# Mutations in a minibinder against a Coprobacter DUF4468 protein

The target was a DUF4468 domain-containing protein from Coprobacter.

Target sequence: MKTLLLISYLLISFSCFCQKVSHIDISYVDPNTDFAYTISNTEFESTFKEEIKTKKISDKKDIAQIIFELNNLRIFKPCTSLDIRIKMEIWNDNKLLSEVYIDRFFVLKNGMTFNLSKSLKKIIYREIGFPIK

Starting sequence of the 67-residue minibinder: MTPAERKKLRRHIRRALAQLENAGVPDRHQKSQIKYIARRLGLEPKLKRGKEANRAELERLLAAASQ

The predicted pose of the binder on its target:
């Protein structure tokens, strides 16, 4: 009885997390685009204004997978200059929940830098049309 | 390249050098910067590994952009 209650609680909790995100908006350029200096998160949109493309992700399965991967990233403790090529906006309908920025090696999330995992990189690059084999 | 474009490139190279000194920049990011700058100047990039090699190459490219 206690084990079934715990399992039910965990399943309900997981469902609540997935249901809070309605869609993810991705703004991006070719991740391999070269430039003369590193492009911070605050400079990304102005620097690439004419090249930025957008993609909207609304499939619940894809959203759940992306959120799972974002929550399992490892912190990268050294201070480093980021070279942003991808911005993700995580939405609940009309409420912006989070902004996440991605370069080829790192993820900026909640003011912290993380290593870009192979699995997250593969998912996002496929979604924006630059699949990794 | 026009004088205005060359001035802008010098500003960008100085910014790249400042980034190298002020934060950890992965060697691959620095190599990407060097390739771009060398291409703009019509020069062959020197792509030796390491922060000191990258600084030296960016300084060489800045000097070329200043002529």
């Amino acid at each position: 009885m206690k084990t079934l209650l715990l399992i039910s609680y965990l399943l309900i909790s997981f469902s609540c997390f997935c249901q809070k995100v309605s869609h993810i908006d991705i703004s991006y350029v070719d991740p391999n685009t070269d430039f003369a200096y590193t492009i911070s998160n605050t400079e990304f949109e102005s620097t690439f204004k004419e090249e930025i493309k957008t993609k909207k992700i609304s499939d619940k399965k894809d959203i759940a997978q992306i959120i799972f991967e974002l929550n399992n990233l490892r912190i990268f403790k050294p201070c480093t200059s980021l070279d942003i090529r991808i911005k993700m906006e995580i939405w609940n309908d009309n409420k912006l929940l989070s902004e996440v920025y991605i370069d080829r090696f790192f993820v900026l999330k909640n003011g912290m830098t993380f290593n870009l995992s192979k699995s997250l990189k593969k998912i996002i690059y496929r979604e924006i049309g630059f699949p990794i084999k | 390249m026009t004088p205005a474009e060359r001035k802008k490139l010098r500003r960008h190279i100085r910014r790249a050098l400042a980034q190298l000194e002020n934060a950890g920049v992965p060697d691959r990011h620095q190599k990407s910067q060097i390739k771009y700058i060398a291409r703009r100047l019509g020069l062959e990039p020197k792509l030796k590994r390491g922060k000191e090699a990258n600084r030296a190459e960016l300084e060489r490219l800045l000097a070329a952009a200043s002529q």

All structures and outcomes described here were computed rather than measured, and remain plausible but unconfirmed predictions.

## Methionine in place of Arg15 and isoleucine in place of Tyr36

With methionine in place of Arg15 and isoleucine in place of Tyr36, the binder scored below the starting design. Arg15, in its first helix, had packed against and hydrogen-bonded to target Tyr37 and formed a salt bridge with target Glu43. Tyr36, in its second helix, had covered target Asp34, Phe35 and Ala36. The candidate could not be placed reliably, perhaps for lack of the charge, the ring or both. The starting sequence remained the working design.

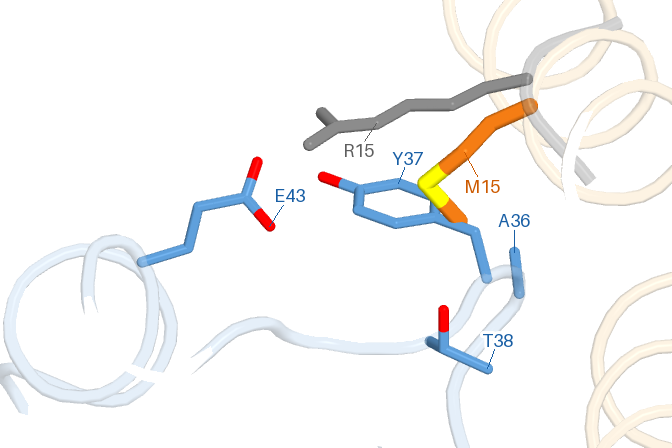
Methionine in place of Arg15, overlaid on the earlier pose, with the old side chain gray, the new one orange, and target Ala36, Tyr37, Thr38 and Glu43 blue. Each close-up shows one of several predicted models, with close polar atoms joined by dashes; the text goes by what most predictions agree on, which may be fewer bonds.

## Asparagine in place of Gln19

Asparagine in place of Gln19 weakened predicted binding. From the binder's first helix, glutamine had touched target Tyr37 and Thr38 and hydrogen-bonded to both the backbone and side chain of the latter. No dependable pose emerged for the candidate, which was dropped. Asparagine carries the same amide on a shorter stem and may have fallen out of reach.

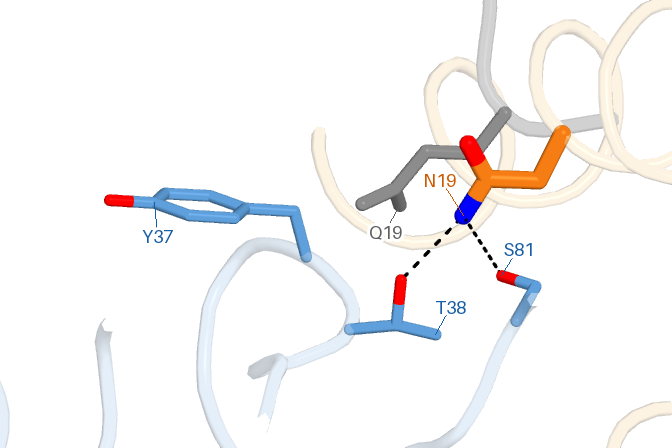
Asparagine in place of Gln19, with target Tyr37, Thr38 and Ser81.

## Tyrosine in place of His29

The candidate with tyrosine in place of His29 scored above the working design and replaced it. Histidine, in the second helix, had rested on target Asp83 and Phe105 and hydrogen-bonded to target Asp103. Tyrosine preserved these interactions and also reached target Thr38. Its longer aromatic side chain probably filled the site better while still offering a polar group to the aspartate.

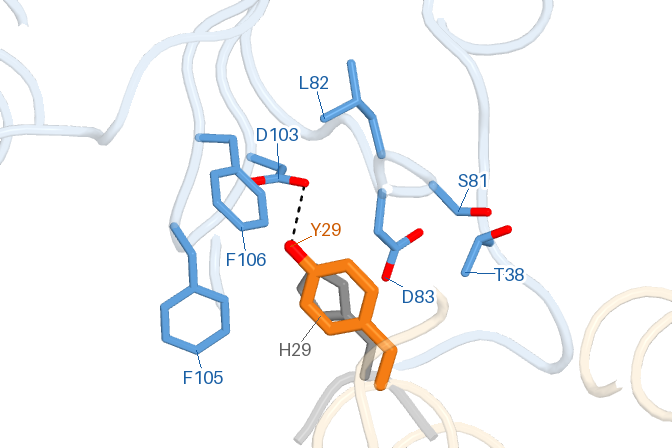
Tyrosine in place of His29, with target Thr38, Asp83, Asp103 and Phe105.

## Asparagine in place of Gln33

Predicted binding became much stronger with asparagine in place of Gln33, and the mutation was carried forward. Both amides lay against target Ala36 and Tyr37 from the binder's second helix, so the contacts did not explain the gain. A shorter side chain may have been easier to accommodate beside this target loop.

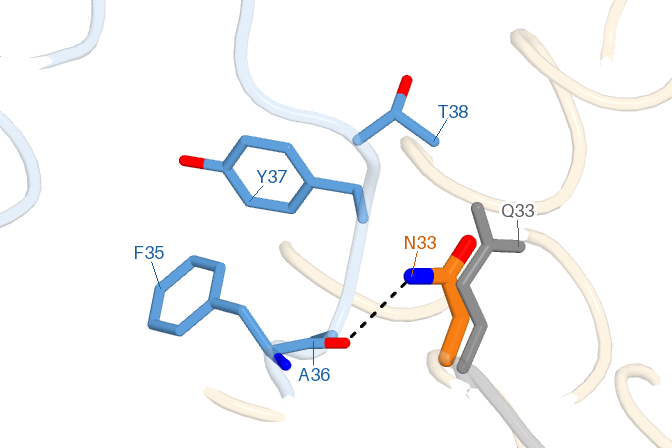
Asparagine in place of Gln33, with target Phe35, Ala36, Tyr37 and Thr38.

## Alanine in place of Tyr36

Alanine in place of Tyr36 scored far below the working design and was rejected. The binder's tyrosine had spread across target Asp34, Phe35 and Ala36, a surface that a methyl group could hardly cover. The candidate's placement was uncertain, suggesting that the ring helped seat the second helix.

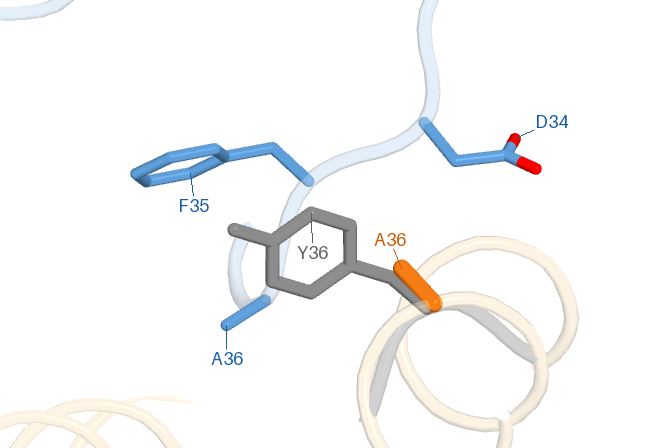
Alanine in place of Tyr36, overlaid on the earlier pose beside target Asp34, Phe35 and Ala36.

## Glutamine in place of His12 and threonine in place of Arg28

Together, glutamine in place of His12 and threonine in place of Arg28 strengthened predicted binding, and both were retained. In the first helix, Gln12 kept histidine's contacts with target Ala36 and Tyr37 but gave up target Phe35. In the second, Thr28 stayed against target Phe105 and added target Arg104, where removing a neighboring positive charge may have eased repulsion.

Elsewhere, binder Pro26 met target Phe105, and binder Lys35 met target Asp34. Binder Gln19 lost contact with target Tyr37, and binder Gly24 lost its backbone hydrogen bond to target Ser81. The gain could not be assigned to either mutation alone.

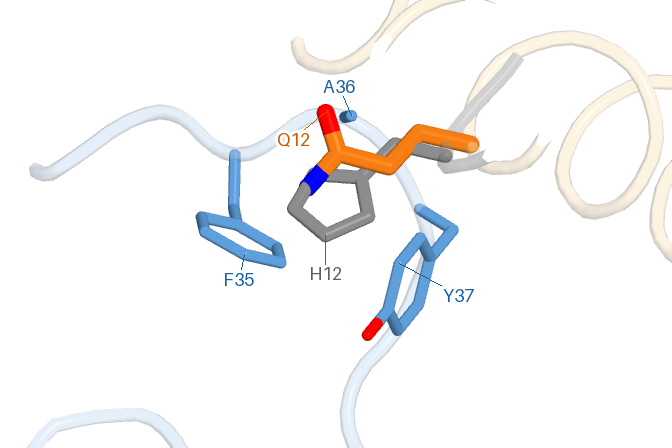
Glutamine in place of His12, with target Phe35, Ala36 and Tyr37.

## Serine in place of Asn33

Serine in place of Asn33 left predicted binding about the same. By this stage, asparagine was hydrogen-bonded to the backbone of target Phe35 as well as touching target Ala36 and Tyr37. Serine bonded instead to the backbone of target Ala36, and binder Gln19 regained contact with target Tyr37. Either small polar residue seemed to suit the loop's backbone, and the working design kept asparagine.

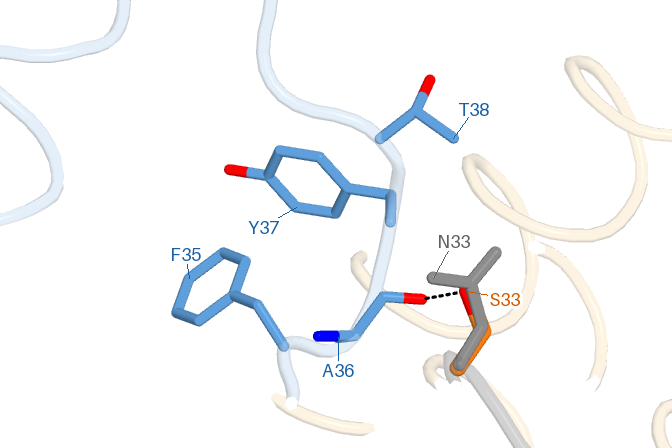
Serine in place of Asn33, with target Phe35, Ala36, Tyr37 and Thr38.

## Methionine in place of Gln19 and leucine in place of Gly24

A candidate combining methionine in place of Gln19 with leucine in place of Gly24 scored far below the working design. Gln19 had hydrogen-bonded to target Thr38, and the backbone of Gly24, in the binder's connecting loop, to target Thr80. Methionine lacks glutamine's amide, and leucine may have strained the loop, but the effects were not separable. The candidate had no reliable pose and was discarded.

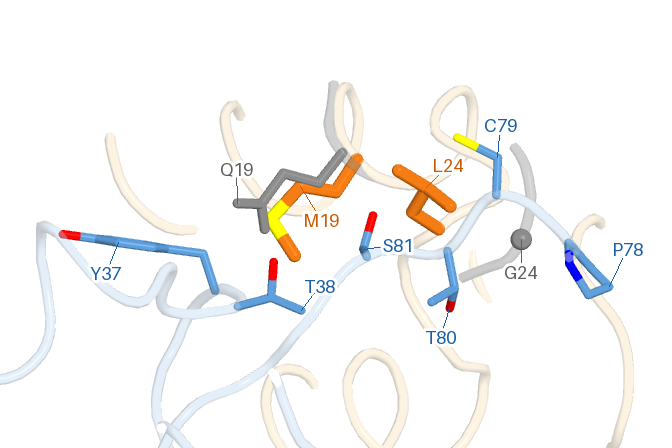
Methionine in place of Gln19 and leucine in place of Gly24, overlaid on the earlier pose near target Tyr37, Thr38, Thr80 and Ser81.

## Leucine in place of Gln12 and aspartate in place of Ser32

Predicted binding was much weaker with leucine in place of Gln12 and aspartate in place of Ser32, and neither was kept. Gln12 had lain against target Ala36 and Tyr37, while Ser32, in the second helix, had hydrogen-bonded to target Asp34. The new complex could not be modelled with confidence. Repulsion between the two aspartates was a plausible cause, although leucine may have contributed.

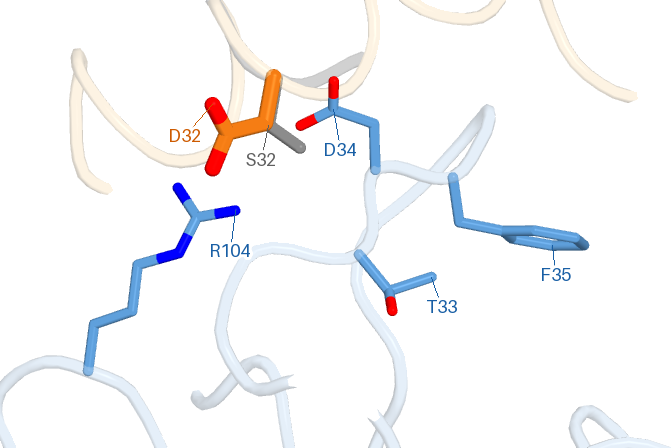
Aspartate in place of Ser32, overlaid on the earlier pose near target Thr33, Asp34, Phe35 and Arg104.

## Isoleucine in place of Thr28

Isoleucine in place of Thr28 scored roughly level with the working design. Threonine had touched target Arg104 and Phe105, whereas isoleucine touched only the phenylalanine. Neither the hydroxyl nor the arginine contact therefore appeared essential. Threonine was retained.

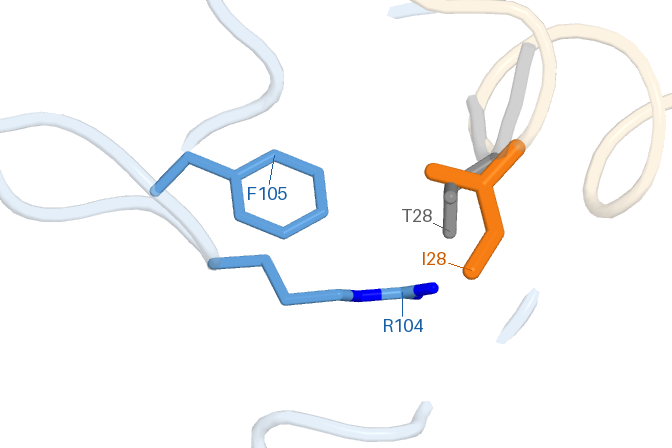
Isoleucine in place of Thr28, with target Arg104 and Phe105.

## Proline in place of Gly24 and leucine in place of Pro26

With proline in place of Gly24 and leucine in place of Pro26, the candidate scored above the working design and succeeded it. Glycine's backbone hydrogen bond to target Thr80 gave way to proline packing against target Cys79 and Thr80, plus a bond between its backbone and that of target Ser81. Leu26 extended the old proline's contact with target Phe105 to target Phe106. Broader nonpolar contact from the binder's loop probably helped, though neither mutation was tested alone.

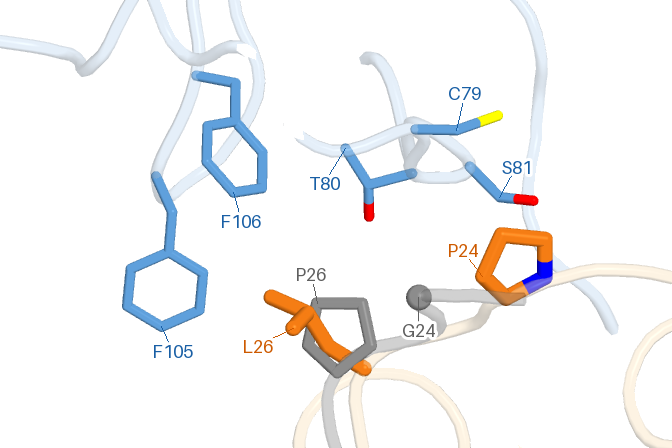
Proline in place of Gly24 and leucine in place of Pro26, with target Cys79, Thr80, Ser81, Phe105 and Phe106.

## Methionine in place of Ile37

Methionine in place of Ile37 sharply weakened predicted binding and was not adopted. Isoleucine, in the binder's second helix, had sat against target Ala36, while the candidate found no convincing position on the target. The compact, branched side chain may have provided a fit that the longer, more flexible methionine could not.

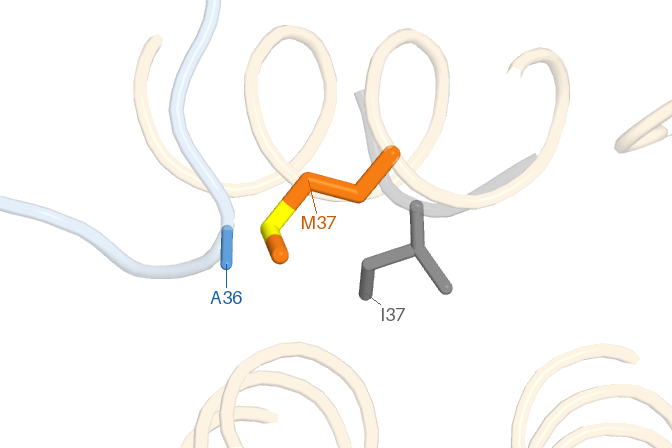
Methionine in place of Ile37, overlaid on the earlier pose beside target Ala36.

## Tryptophan in place of Tyr29

Tryptophan in place of Tyr29 scored far below the working design. Tyrosine had by then nestled among target Thr38, Leu82, Asp83, Asp103 and Phe105, hydrogen-bonding to Asp103. Tryptophan gave no trustworthy pose and was rejected. A site that accepted histidine and preferred tyrosine may have lacked room for the double ring, or left its hydrogen-bond donor poorly aimed.

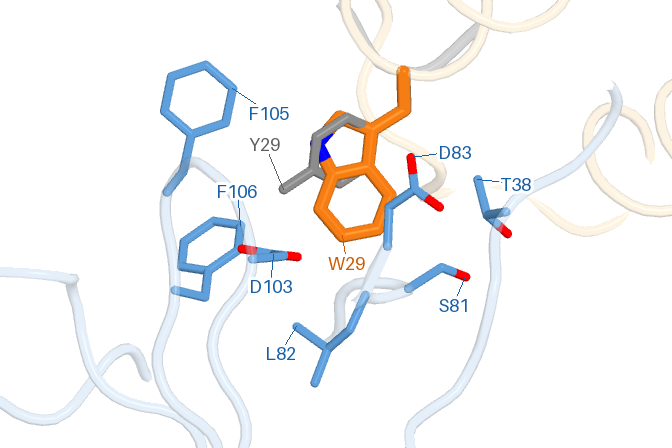
Tryptophan in place of Tyr29, overlaid on the earlier pose among target Thr38, Leu82, Asp83, Asp103 and Phe105.

## Proline in place of Ser32

Proline in place of Ser32 made predicted binding much weaker, so serine stayed. The hydrogen bond to target Asp34 disappeared, and proline only grazed target Ala36. The binder shifted, with its Gln12, Gln19 and Asp27 gaining contacts with target Phe35, Tyr37 and Thr80, respectively. Meanwhile, binder Pro24 lost its interactions with target Thr80 and Ser81, and binder Leu26 left target Phe105. Proline cannot donate a hydrogen bond and may also have distorted the helix.

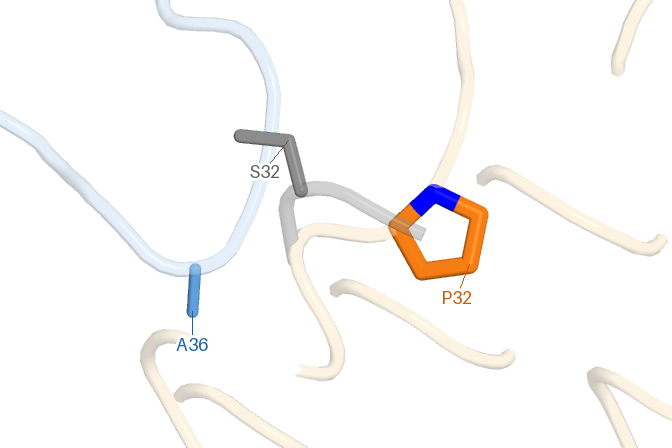
Proline in place of Ser32 near target Ala36, with the earlier binder overlaid on the new pose.

## Glutamate in place of Tyr36 and serine in place of Ile37

The pairing of glutamate in place of Tyr36 and serine in place of Ile37 scored far below the working design and was set aside. Both original residues had contacted target Ala36, with tyrosine also covering target Asp34 and Phe35. The candidate's pose was unresolved. Lost nonpolar surface, a negative charge near target Asp34, or both could have been responsible.

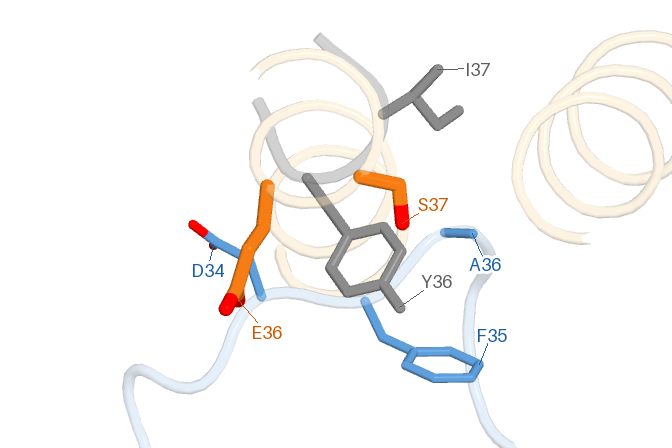
Glutamate in place of Tyr36 and serine in place of Ile37, overlaid on the earlier pose beside target Asp34, Phe35 and Ala36.

## Glycine in place of Arg15

Predicted binding was far weaker with glycine in place of Arg15, and arginine was kept. It had lain against target Tyr37 and paired with target Glu43, whereas glycine made no consistent contact. Binder Gln19 picked up target Tyr37 but evidently did not compensate. Besides removing the salt bridge and packing, glycine may have loosened the first helix.

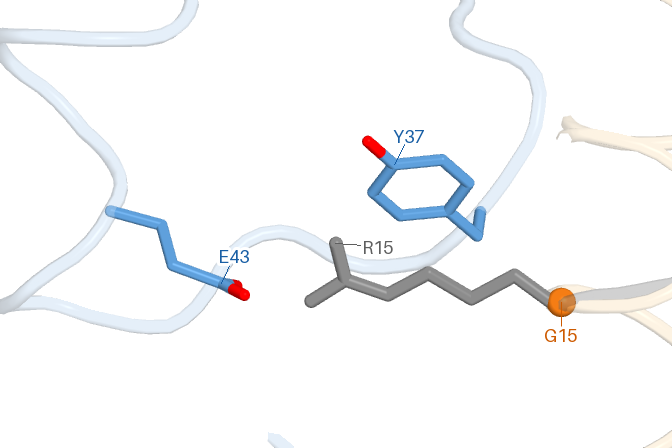
Glycine in place of Arg15, with target Tyr37 and Glu43.

## Proline in place of Lys35

The candidate with proline in place of Lys35 scored far below the working design and was dropped. The binder's lysine had touched target Asp34, and with proline no dependable complex was predicted. Because proline interrupts helical hydrogen bonding, disturbance of the second helix may have mattered more than the lost contact.

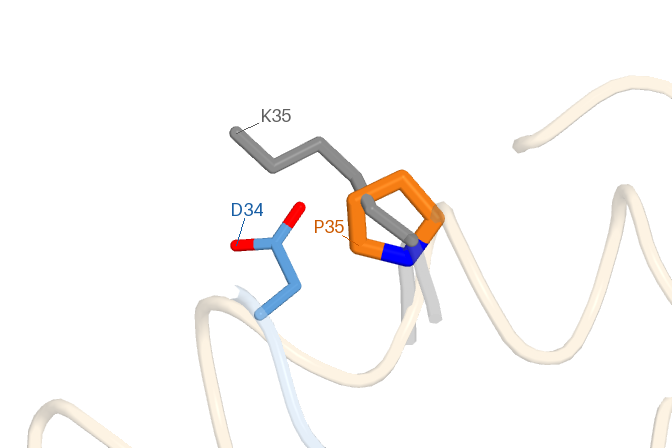
Proline in place of Lys35, overlaid on the earlier pose beside target Asp34.

## Valine in place of Ala16

Valine in place of Ala16 greatly weakened predicted binding and was not retained. Alanine, in the first helix, had only brushed target Ala36 and Tyr37. Valine packed against target Tyr37, and binder Tyr29 gained contact with target Arg104. However, binder Gln19 and Pro24 lost their packing against target Thr38 and Thr80, respectively. The extra bulk may have wedged neighboring parts of the interface apart.

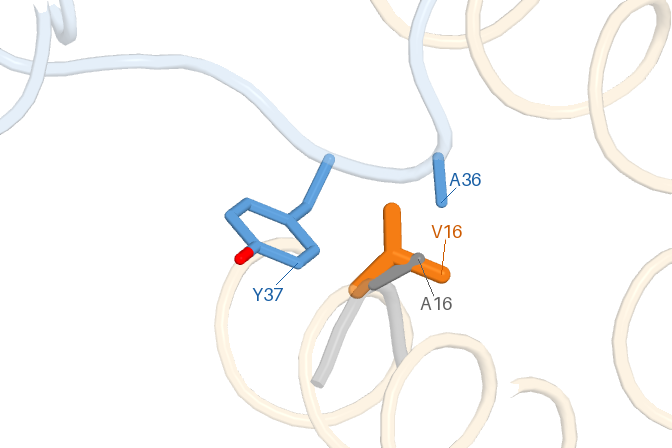
Valine in place of Ala16, with target Ala36 and Tyr37.

## The final design and what the predictions favored

The best design carried Gln12, Pro24, Leu26, Thr28, Tyr29 and Asn33 as its mutations. It scored far above the starting design, and its interface was predicted with confidence.

Final sequence: MTPAERKKLRRQIRRALAQLENAPVLDTYQKSNIKYIARRLGLEPKLKRGKEANRAELERLLAAASQ

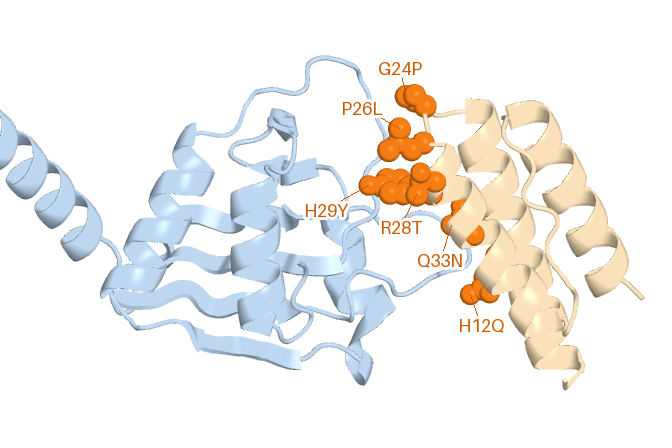
The final complex, with the target pale blue, the binder pale orange, and side chains that differ from the start as orange spheres.

The predictions favored a binder that held the target loop from Asp34 to Thr38 with two helices. On the binder's first helix, this meant a long, positive Arg15 for target Tyr37 and Glu43, a small Ala16, and a Gln19 amide able to reach target Thr38. On the second, it meant a Ser32 hydroxyl for target Asp34, asparagine or serine at position 33, and aromatic Tyr36 and branched Ile37 over target Ala36. Binder Lys35 and Arg39 also met target Asp34, the latter through a salt bridge that no mutation tested.

Across the target's other loops, the predictions preferred binder Tyr29, combining ring packing with a hydrogen bond to target Asp103. They also favored binder Pro24 and Leu26 as a pair, the former against target Cys79 to Ser81 and the latter against target Phe105 and Phe106. Binder Gln12 and Thr28 were likewise favored together, with isoleucine about as good at position 28. The predictions argued against added bulk at binder positions 16 and 29, shortening at 15, 19 or 36, methionine at 37, proline at 32 or 35 and, less certainly, acidic side chains facing target Asp34.